Side-chain substitutions in an antibody Fv against a DUF3703 protein

The target is a bacterial DUF3703 domain-containing protein: MNHDDGSTLTARILEELTLSDLLVESGDLNLAFHHLERAHVLGQASTYQHTRIHWRMLKIAVKQHSAREIWGQIIRIIGASTKTPFGIYPKGNTGRADVWFFKTMPIPEDLQKILAGK

The starting Fv, numbered sequentially along each chain, is: VH: EVQLVESGGGLVQPGRSLRLSCTASGFSIRALAMSWVRQAPGKGLEWVAEILSKKHNYHTEYAESVKGRFTISRDDSKSIVYLQMNSLRTEDTALYYCTRDLNEVIDELIPRISFMEVWGKGTTVTVSS VL: DIQMTQSPSSVSASVGDRVTITCRASQSISDKLNWYQQKPGKAPKLLIYAADLLHSGVPSRFSGSGSGTDFTLTISSLQPEDFASYFCQQTLTRRSTFGGGTKVEME

In silico complex, binder last:
Amino acid sequence: MNHDDGSTLTARILEELTLSDLLVESGDLNLAFHHLERAHVLGQASTYQHTRIHWRMLKIAVKQHSAREIWGQIIRIIGASTKTPFGIYPKGNTGRADVWFFKTMPIPEDLQKILAGK
Amino acid sequence: EVQLVESGGGLVQPGRSLRLSCTASGFSIRALAMSWVRQAPGKGLEWVAEILSKKHNYHTEYAESVKGRFTISRDDSKSIVYLQMNSLRTEDTALYYCTRDLNEVIDELIPRISFMEVWGKGTTVTVSS
Amino acid sequence: DIQMTQSPSSVSASVGDRVTITCRASQSISDKLNWYQQKPGKAPKLLIYAADLLHSGVPSRFSGSGSGTDFTLTISSLQPEDFASYFCQQTLTRRSTFGGGTKVEME
Repeated sequence: MNHDDGSTLTARILEELTLSDLLVESGDLNLAFHHLERAHVLGQASTYQHTRIHWRMLKIAVKQHSAREIWGQIIRIIGASTKTPFGIYPKGNTGRADVWFFKTMPIPEDLQKILAGK
Repeated sequence: EVQLVESGGGLVQPGRSLRLSCTASGFSIRALAMSWVRQAPGKGLEWVAEILSKKHNYHTEYAESVKGRFTISRDDSKSIVYLQMNSLRTEDTALYYCTRDLNEVIDELIPRISFMEVWGKGTTVTVSS
Repeated sequence: DIQMTQSPSSVSASVGDRVTITCRASQSISDKLNWYQQKPGKAPKLLIYAADLLHSGVPSRFSGSGSGTDFTLTISSLQPEDFASYFCQQTLTRRSTFGGGTKVEME
């Protein structure tokens, strides 16, 4: 019981984060980041999830030695922790540094179903 | 580049043994589950065996058709997964694939994630008289 | 072990057709079902995991649905590169099992 929840969204975010962590440990950093992008789309509305996803993205950026991604994620951690509680976030944004911070993006169909509670 | 390469296949007589190897490159297998899947000529896919990571005490599972005859093992320092196949039968004839299984096994109450997203090209095992 | 029954065993279709493949489990497997594509002479390729989640790089014309015992893979508009065999796999248990496969071939 204590490991089952009634929230499909929370379970899907946890799955993406778990996949990312496994891939980071295996050294497959690009695929790990892809799963964080999916988690970011799902978790934008939650200040906690939004902030911790960017923290994970920052950790990968450091392992990749990407100055652009490192700085982008630092800025996004600040933005997520300060703006998400007020509902200020660009829906569908992948969270990657080469995407404009406020850009809204089409939500992939499989993620749309999760967000809608299907 | 993430890659799995199988080797050790060949032609053998029934009752004999073979040892397959799977060498991983471009990633570490240490944190991952690894599996063998086979495909008989003109047939579908059959999961054969799985070995979990050190975090999960290298626990193994086998398909019923091979249990007691096949042994999966791994050497994380060499990035190699093995399949020891004993008492081979003609129905073991197949192309054997090694796969990386993104597998999270926490306990019986937590949802398990499992899918095979990197496959090798396979090594052929032919068991015939 | 959980048996996976896949149907049809083959389907003839033309480019542009909507193709639907089904997979039935002998017991409930929640959403623990994957779909794979295999072209002749090639290793299988993951399409969908957890019943309805697209793997990285898979075209959006592929979709999965279902939970419990009945699952469906749909190709909304068949492309020339989609002629292949398709397999489902249950992953509820560590002793996972594959469906028998569905060959999608040109009419």

All structures and binding effects described here are predicted by computation rather than measured.

The first trial changes heavy-chain F to N at position 27 and F to W at position 115. F27 grazes target S26, while F115, in CDR-H3, rests against target L19. Predicted binding is weaker, so the starting design remains the template, the best design so far. The variant has no reliable pose. Tryptophan may be too bulky beside L19, or asparagine may support CDR-H1 poorly.

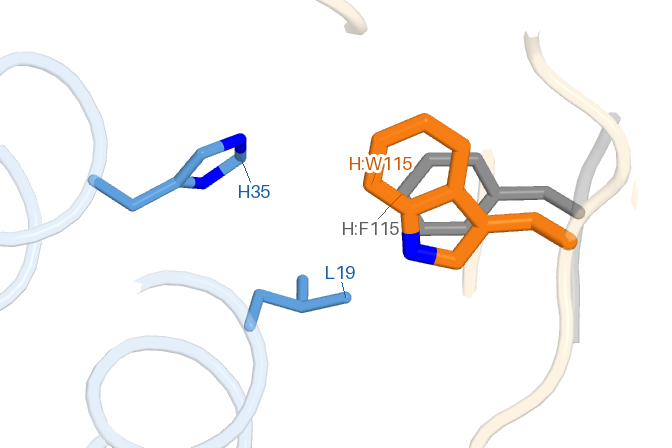
Heavy-chain F to W at position 115 near target L19 and H35, with the old side chain gray, the new one orange and target residues blue. Only one of the repeated predictions is pictured each time, with dashes for its possible hydrogen bonds; only those that persist from model to model count as bonds in the text.

The second trial changes light-chain L to D at position 53 and S to Y at position 56, both in CDR-L2. L53 lies loosely against a largely charged target patch, and S56 contacts target H34. Predicted affinity is about the same, and neither substitution is kept. Y56 reaches target L31 as well as H34. D53 forms salt bridges with target R12 and R38 but approaches the acidic E15, E16 and D110, while light-chain D31 loses its bridge to R12. These gains and costs may cancel.

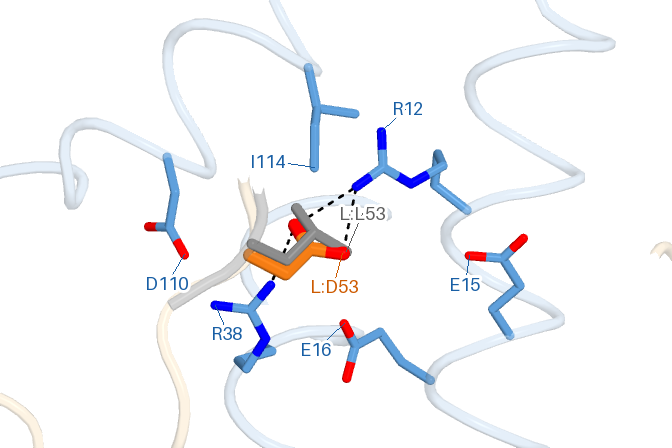
Light-chain L to D at position 53 among target R12, E15, E16, R38 and D110.

The third trial changes heavy-chain E to D at position 117, a CDR-H3 residue in marginal contact with target L31. Predicted binding is stronger, and the variant becomes the template. D117 is just as peripheral, so the contacts do not explain the gain.

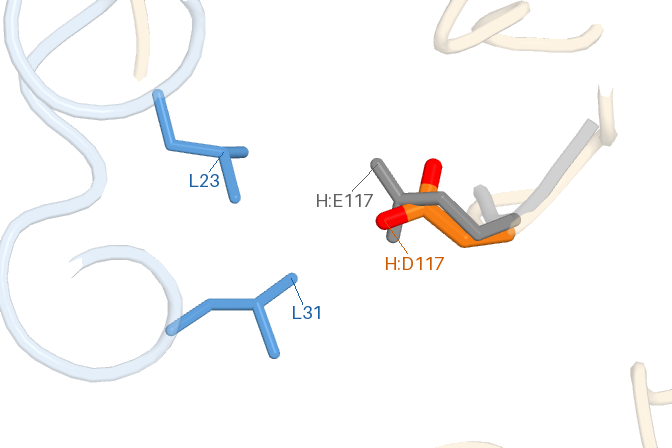
Heavy-chain E to D at position 117 near target L23 and L31.

The fourth trial changes heavy-chain R to F at position 100 and R to N at position 112. R100 forms a salt bridge with target D28, whereas R112 only brushes target E15. Predicted affinity is far lower, and the template stands. No dependable pose emerges. Removing positive charge opposite acidic target residues is a likely cause, though the two substitutions cannot be separated.

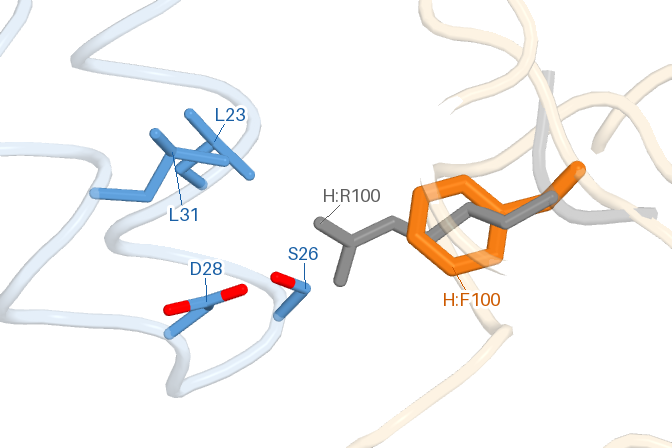
Heavy-chain R to F at position 100, laid onto the template's pose, with target L23, S26, D28 and L31.

The fifth trial changes heavy-chain S to N at position 28 and N to A at position 103. S28, in CDR-H1, lies against target S26, their backbones joined by a hydrogen bond, and N103 skims target L22. Predicted binding hardly changes, and both are set aside. N28 keeps the serine's contacts and adds hydrogen bonds to the backbone of target E25 and S26, while A103 stays marginal. The added bonds may simply replace bonds to water.

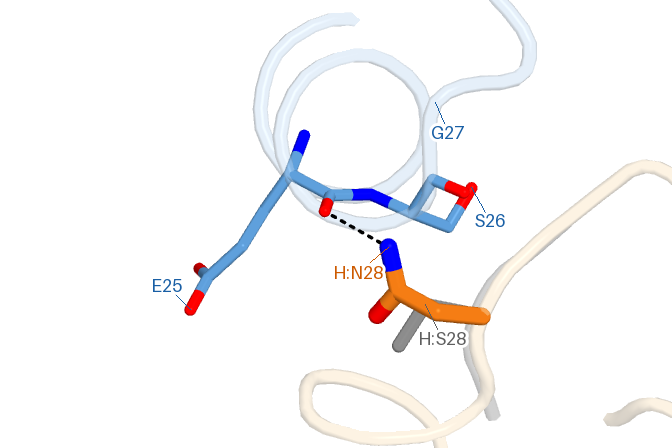
Heavy-chain S to N at position 28 beside target E25, S26 and G27.

The sixth trial changes heavy-chain V to F at position 105 and I to F at position 113, both in CDR-H3. V105 has no lasting contact with the target, and I113 leans on target L19. The pair gives higher predicted affinity and enters the template. F113 spreads across target E15, T18 and L19, and heavy-chain L32 gains contact with target L22. Broader coverage of this helix plausibly helps. F105 makes no persistent contact, but an indirect contribution cannot be excluded.

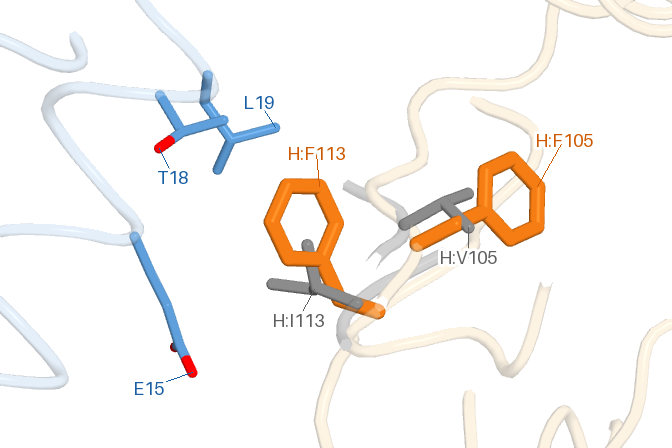
Heavy-chain I to F at position 113 and V to F at position 105, with target E15, T18 and L19.

The seventh trial changes heavy-chain F to W at position 27, which lightly touches target S26. Predicted binding is essentially unchanged, so F27 stays. W27 is equally peripheral, although light-chain H55 now meets target L31. A larger ring seems to offer little at this edge.

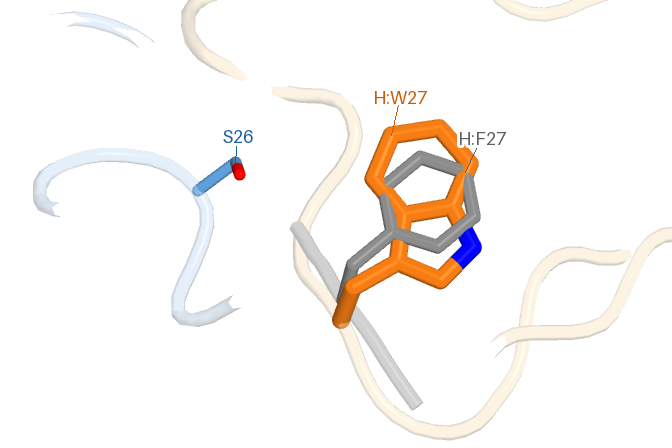
Heavy-chain F to W at position 27 beside target S26.

The eighth trial changes light-chain D to N at position 31 and Y to H at position 49. D31, in CDR-L1, pairs with target R12, and the framework residue Y49 sits against target L19. Predicted affinity stays level, and the template is retained. N31 has no steady target contact, and H49 trades the L19 contact for a hydrogen bond to target E15. Either the lost interactions matter little or the new bond offsets them.

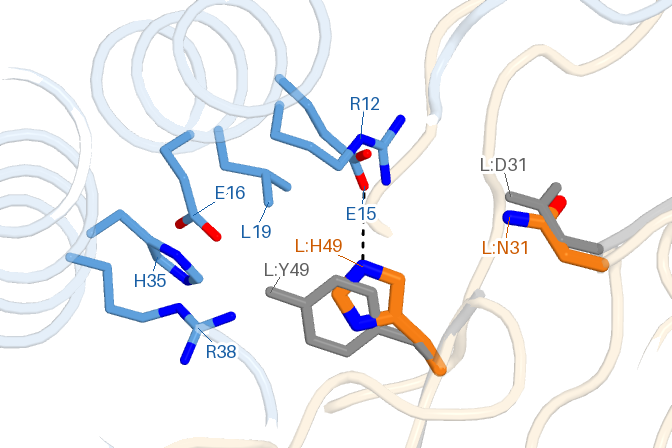
Light-chain Y to H at position 49 and D to N at position 31, with target R12, E15, E16 and L19.

The ninth trial changes heavy-chain L to M at position 102 and light-chain D to Y at position 31. L102 nestles against target L19 and L23, and D31 bridges to target R12. The variant shows weaker predicted binding and is dropped. M102 keeps the leucine's partners and adds target L22, Y31 hydrogen-bonds to target E15, and light-chain D52 takes over the bridge to R12. These contacts reveal no clear cause, although ordering a flexible methionine may carry a cost.

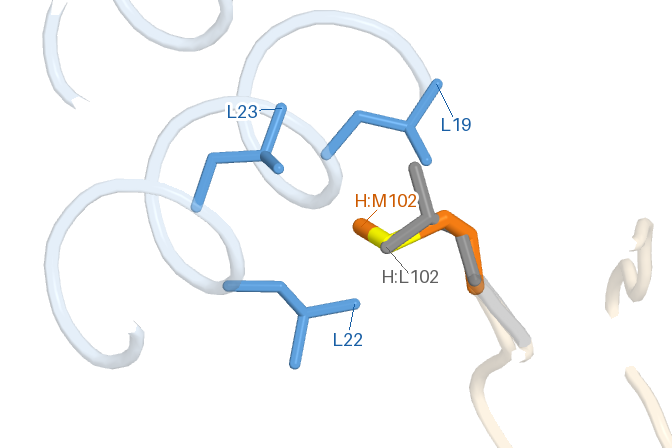
Heavy-chain L to M at position 102 against target L19, L22 and L23.

The tenth trial changes light-chain Y to E at position 49 and L to D at position 53. In the current template, Y49 contacts target L19 and L53 contacts target D110. Predicted binding is much weaker, and neither is adopted. E49 gives up L19 and lies near target E15. D53 again bridges to target R12 and R38 while close to E15 and D110, and light-chain D31 loses its bridge. Since D53 is tolerated in the second trial and H49 in the eighth, the likely problem is the extra negative charge at position 49, perhaps compounded by D53.

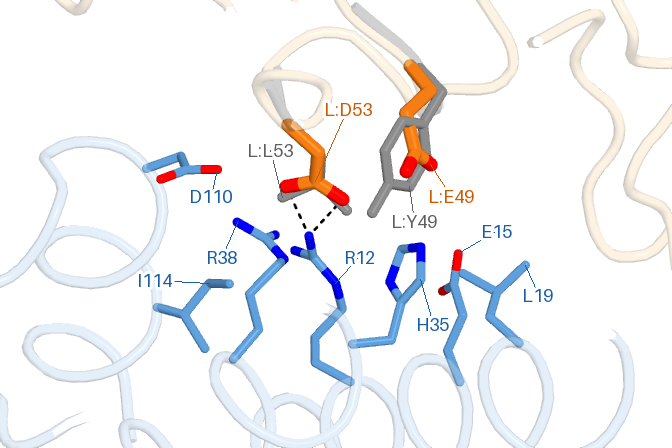
Light-chain L to D at position 53 and Y to E at position 49, with target R12, E15, L19, R38 and D110.

The eleventh trial changes heavy-chain S to N at position 28, this time alone. The serine still touches target S26 and bonds to its backbone. Predicted affinity is little altered, and S28 remains. N28 again adds hydrogen bonds to the backbone of target E25 and S26, while light-chain Y49 loses contact with target L19. As before, extra polar bonds here appear to bring no net benefit.

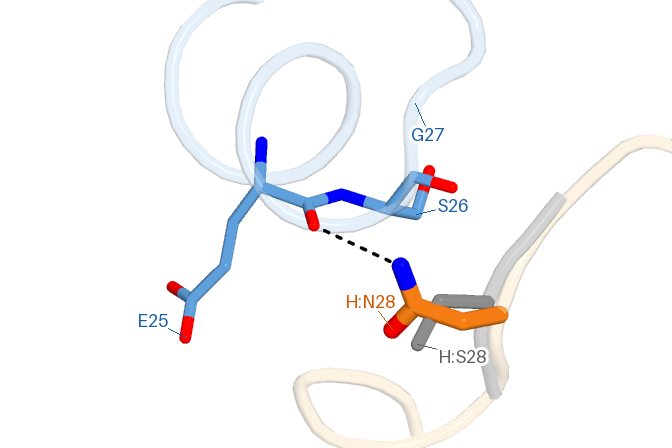
Heavy-chain S to N at position 28, with target E25, S26 and G27.

The twelfth trial changes heavy-chain F to R at position 113, where the ring covers target E15, T18 and L19. Predicted binding is comparable, and the template keeps F113. R113 lies along E15 and forms a salt bridge with it, but comes near the like-charged target R12. Heavy-chain E104 gains contact with target E15 and light-chain H55 with target L31, while light-chain D31 and Y49 lose R12 and L19, respectively. Charge pairing may compensate for the lost nonpolar contact.

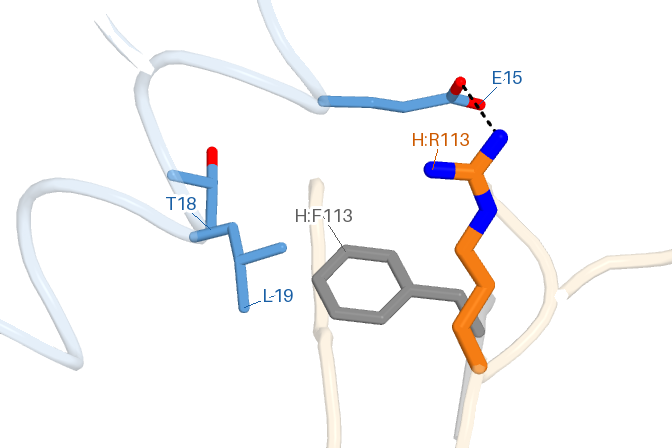
Heavy-chain F to R at position 113 beside target E15, T18 and L19.

The thirteenth trial changes heavy-chain L to P at position 102 and light-chain L to I at position 54. L102 contacts target L19 and L23, and the backbone of L54 hydrogen-bonds to target D110. Predicted affinity is much lower, leaving the template as it is. Without a trustworthy pose the cause is uncertain. Proline is the likelier culprit, since it shortens a hydrophobic side chain and constrains CDR-H3, whereas isoleucine could still make a backbone bond.

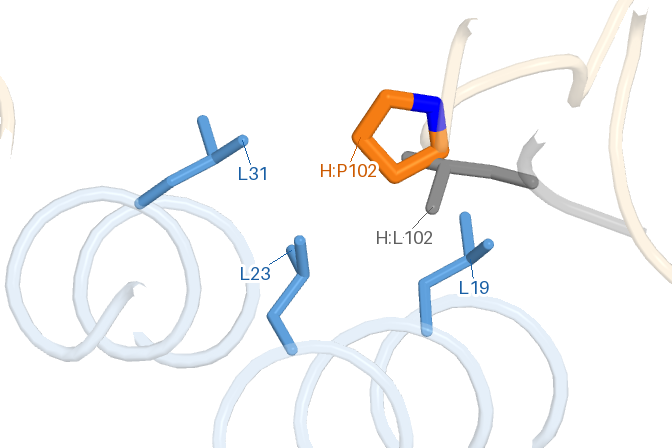
Heavy-chain L to P at position 102 near target L19, L23 and L31.

The fourteenth trial changes heavy-chain E to V at position 104 and light-chain D to T at position 52. E104 rests on target T18, and D52 has only glancing contact with target D110. Predicted binding is stronger, and both are carried forward. V104 contacts target T18 and L19, nearby heavy-chain I106 settles against target L14, E15 and T18, and T52 remains peripheral. Heavy-chain F113 loses T18, and light-chain D31 and Y49 lose R12 and L19. The gain may reflect better hydrophobic packing, less negative charge near an acidic surface, or both.

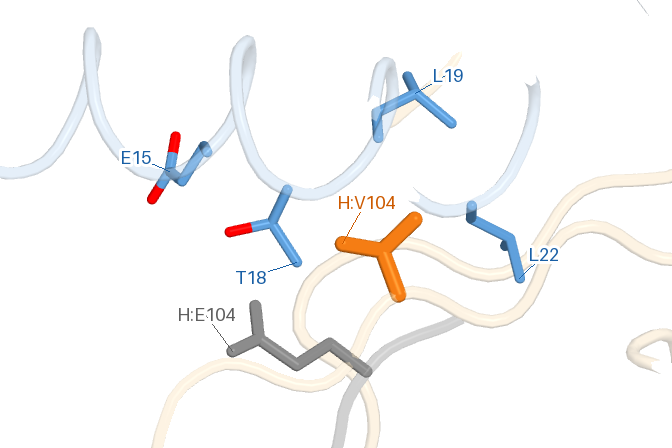
Heavy-chain E to V at position 104, with target E15, T18, L19 and L22.

This variant is the best overall, carrying heavy-chain V104, F105, F113 and D117 and light-chain T52. Its predicted binding is far stronger than that of the start, and its interface is modelled with moderate confidence.

Its sequence is: VH: EVQLVESGGGLVQPGRSLRLSCTASGFSIRALAMSWVRQAPGKGLEWVAEILSKKHNYHTEYAESVKGRFTISRDDSKSIVYLQMNSLRTEDTALYYCTRDLNVFIDELIPRFSFMDVWGKGTTVTVSS VL: DIQMTQSPSSVSASVGDRVTITCRASQSISDKLNWYQQKPGKAPKLLIYAATLLHSGVPSRFSGSGSGTDFTLTISSLQPEDFASYFCQQTLTRRSTFGGGTKVEME

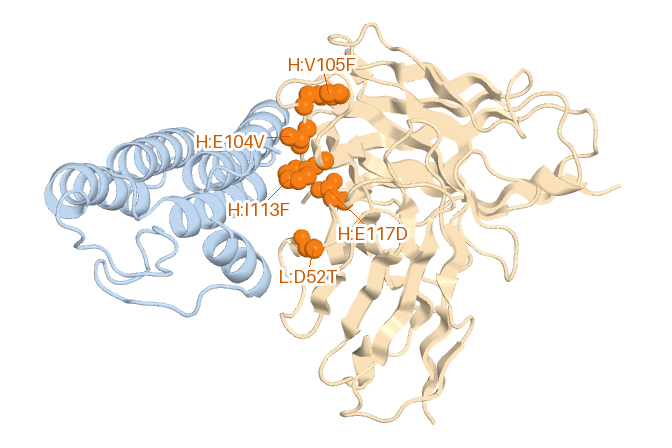
The final complex, with the target pale blue, the binder pale orange and the side chains that differ from the start as orange spheres.

Against this target, the predictions favor a hydrophobic CDR-H3 surface along the helix bearing T18, L19 and L23. Heavy-chain L102, V104, I106, F113 and F115 provide it, with arginine a comparable choice at position 113. Basic residues flank that surface, heavy-chain R100 pairing with target D28 and R112 with target E15, and aspartate is preferred to glutamate at heavy-chain position 117. At the rim, serine or asparagine serves at heavy-chain position 28, and light-chain L54, H55 and S56 meet target D110, L31 and H34. The light-chain D31 salt bridge appears dispensable.

The changes to avoid are inferred from paired substitutions. The predictions most strongly disfavor losing both arginines at heavy-chain positions 100 and 112, placing proline at heavy-chain position 102, and putting acids at both light-chain positions 49 and 53. They also argue against heavy-chain N27 with W115, and heavy-chain M102 with light-chain Y31.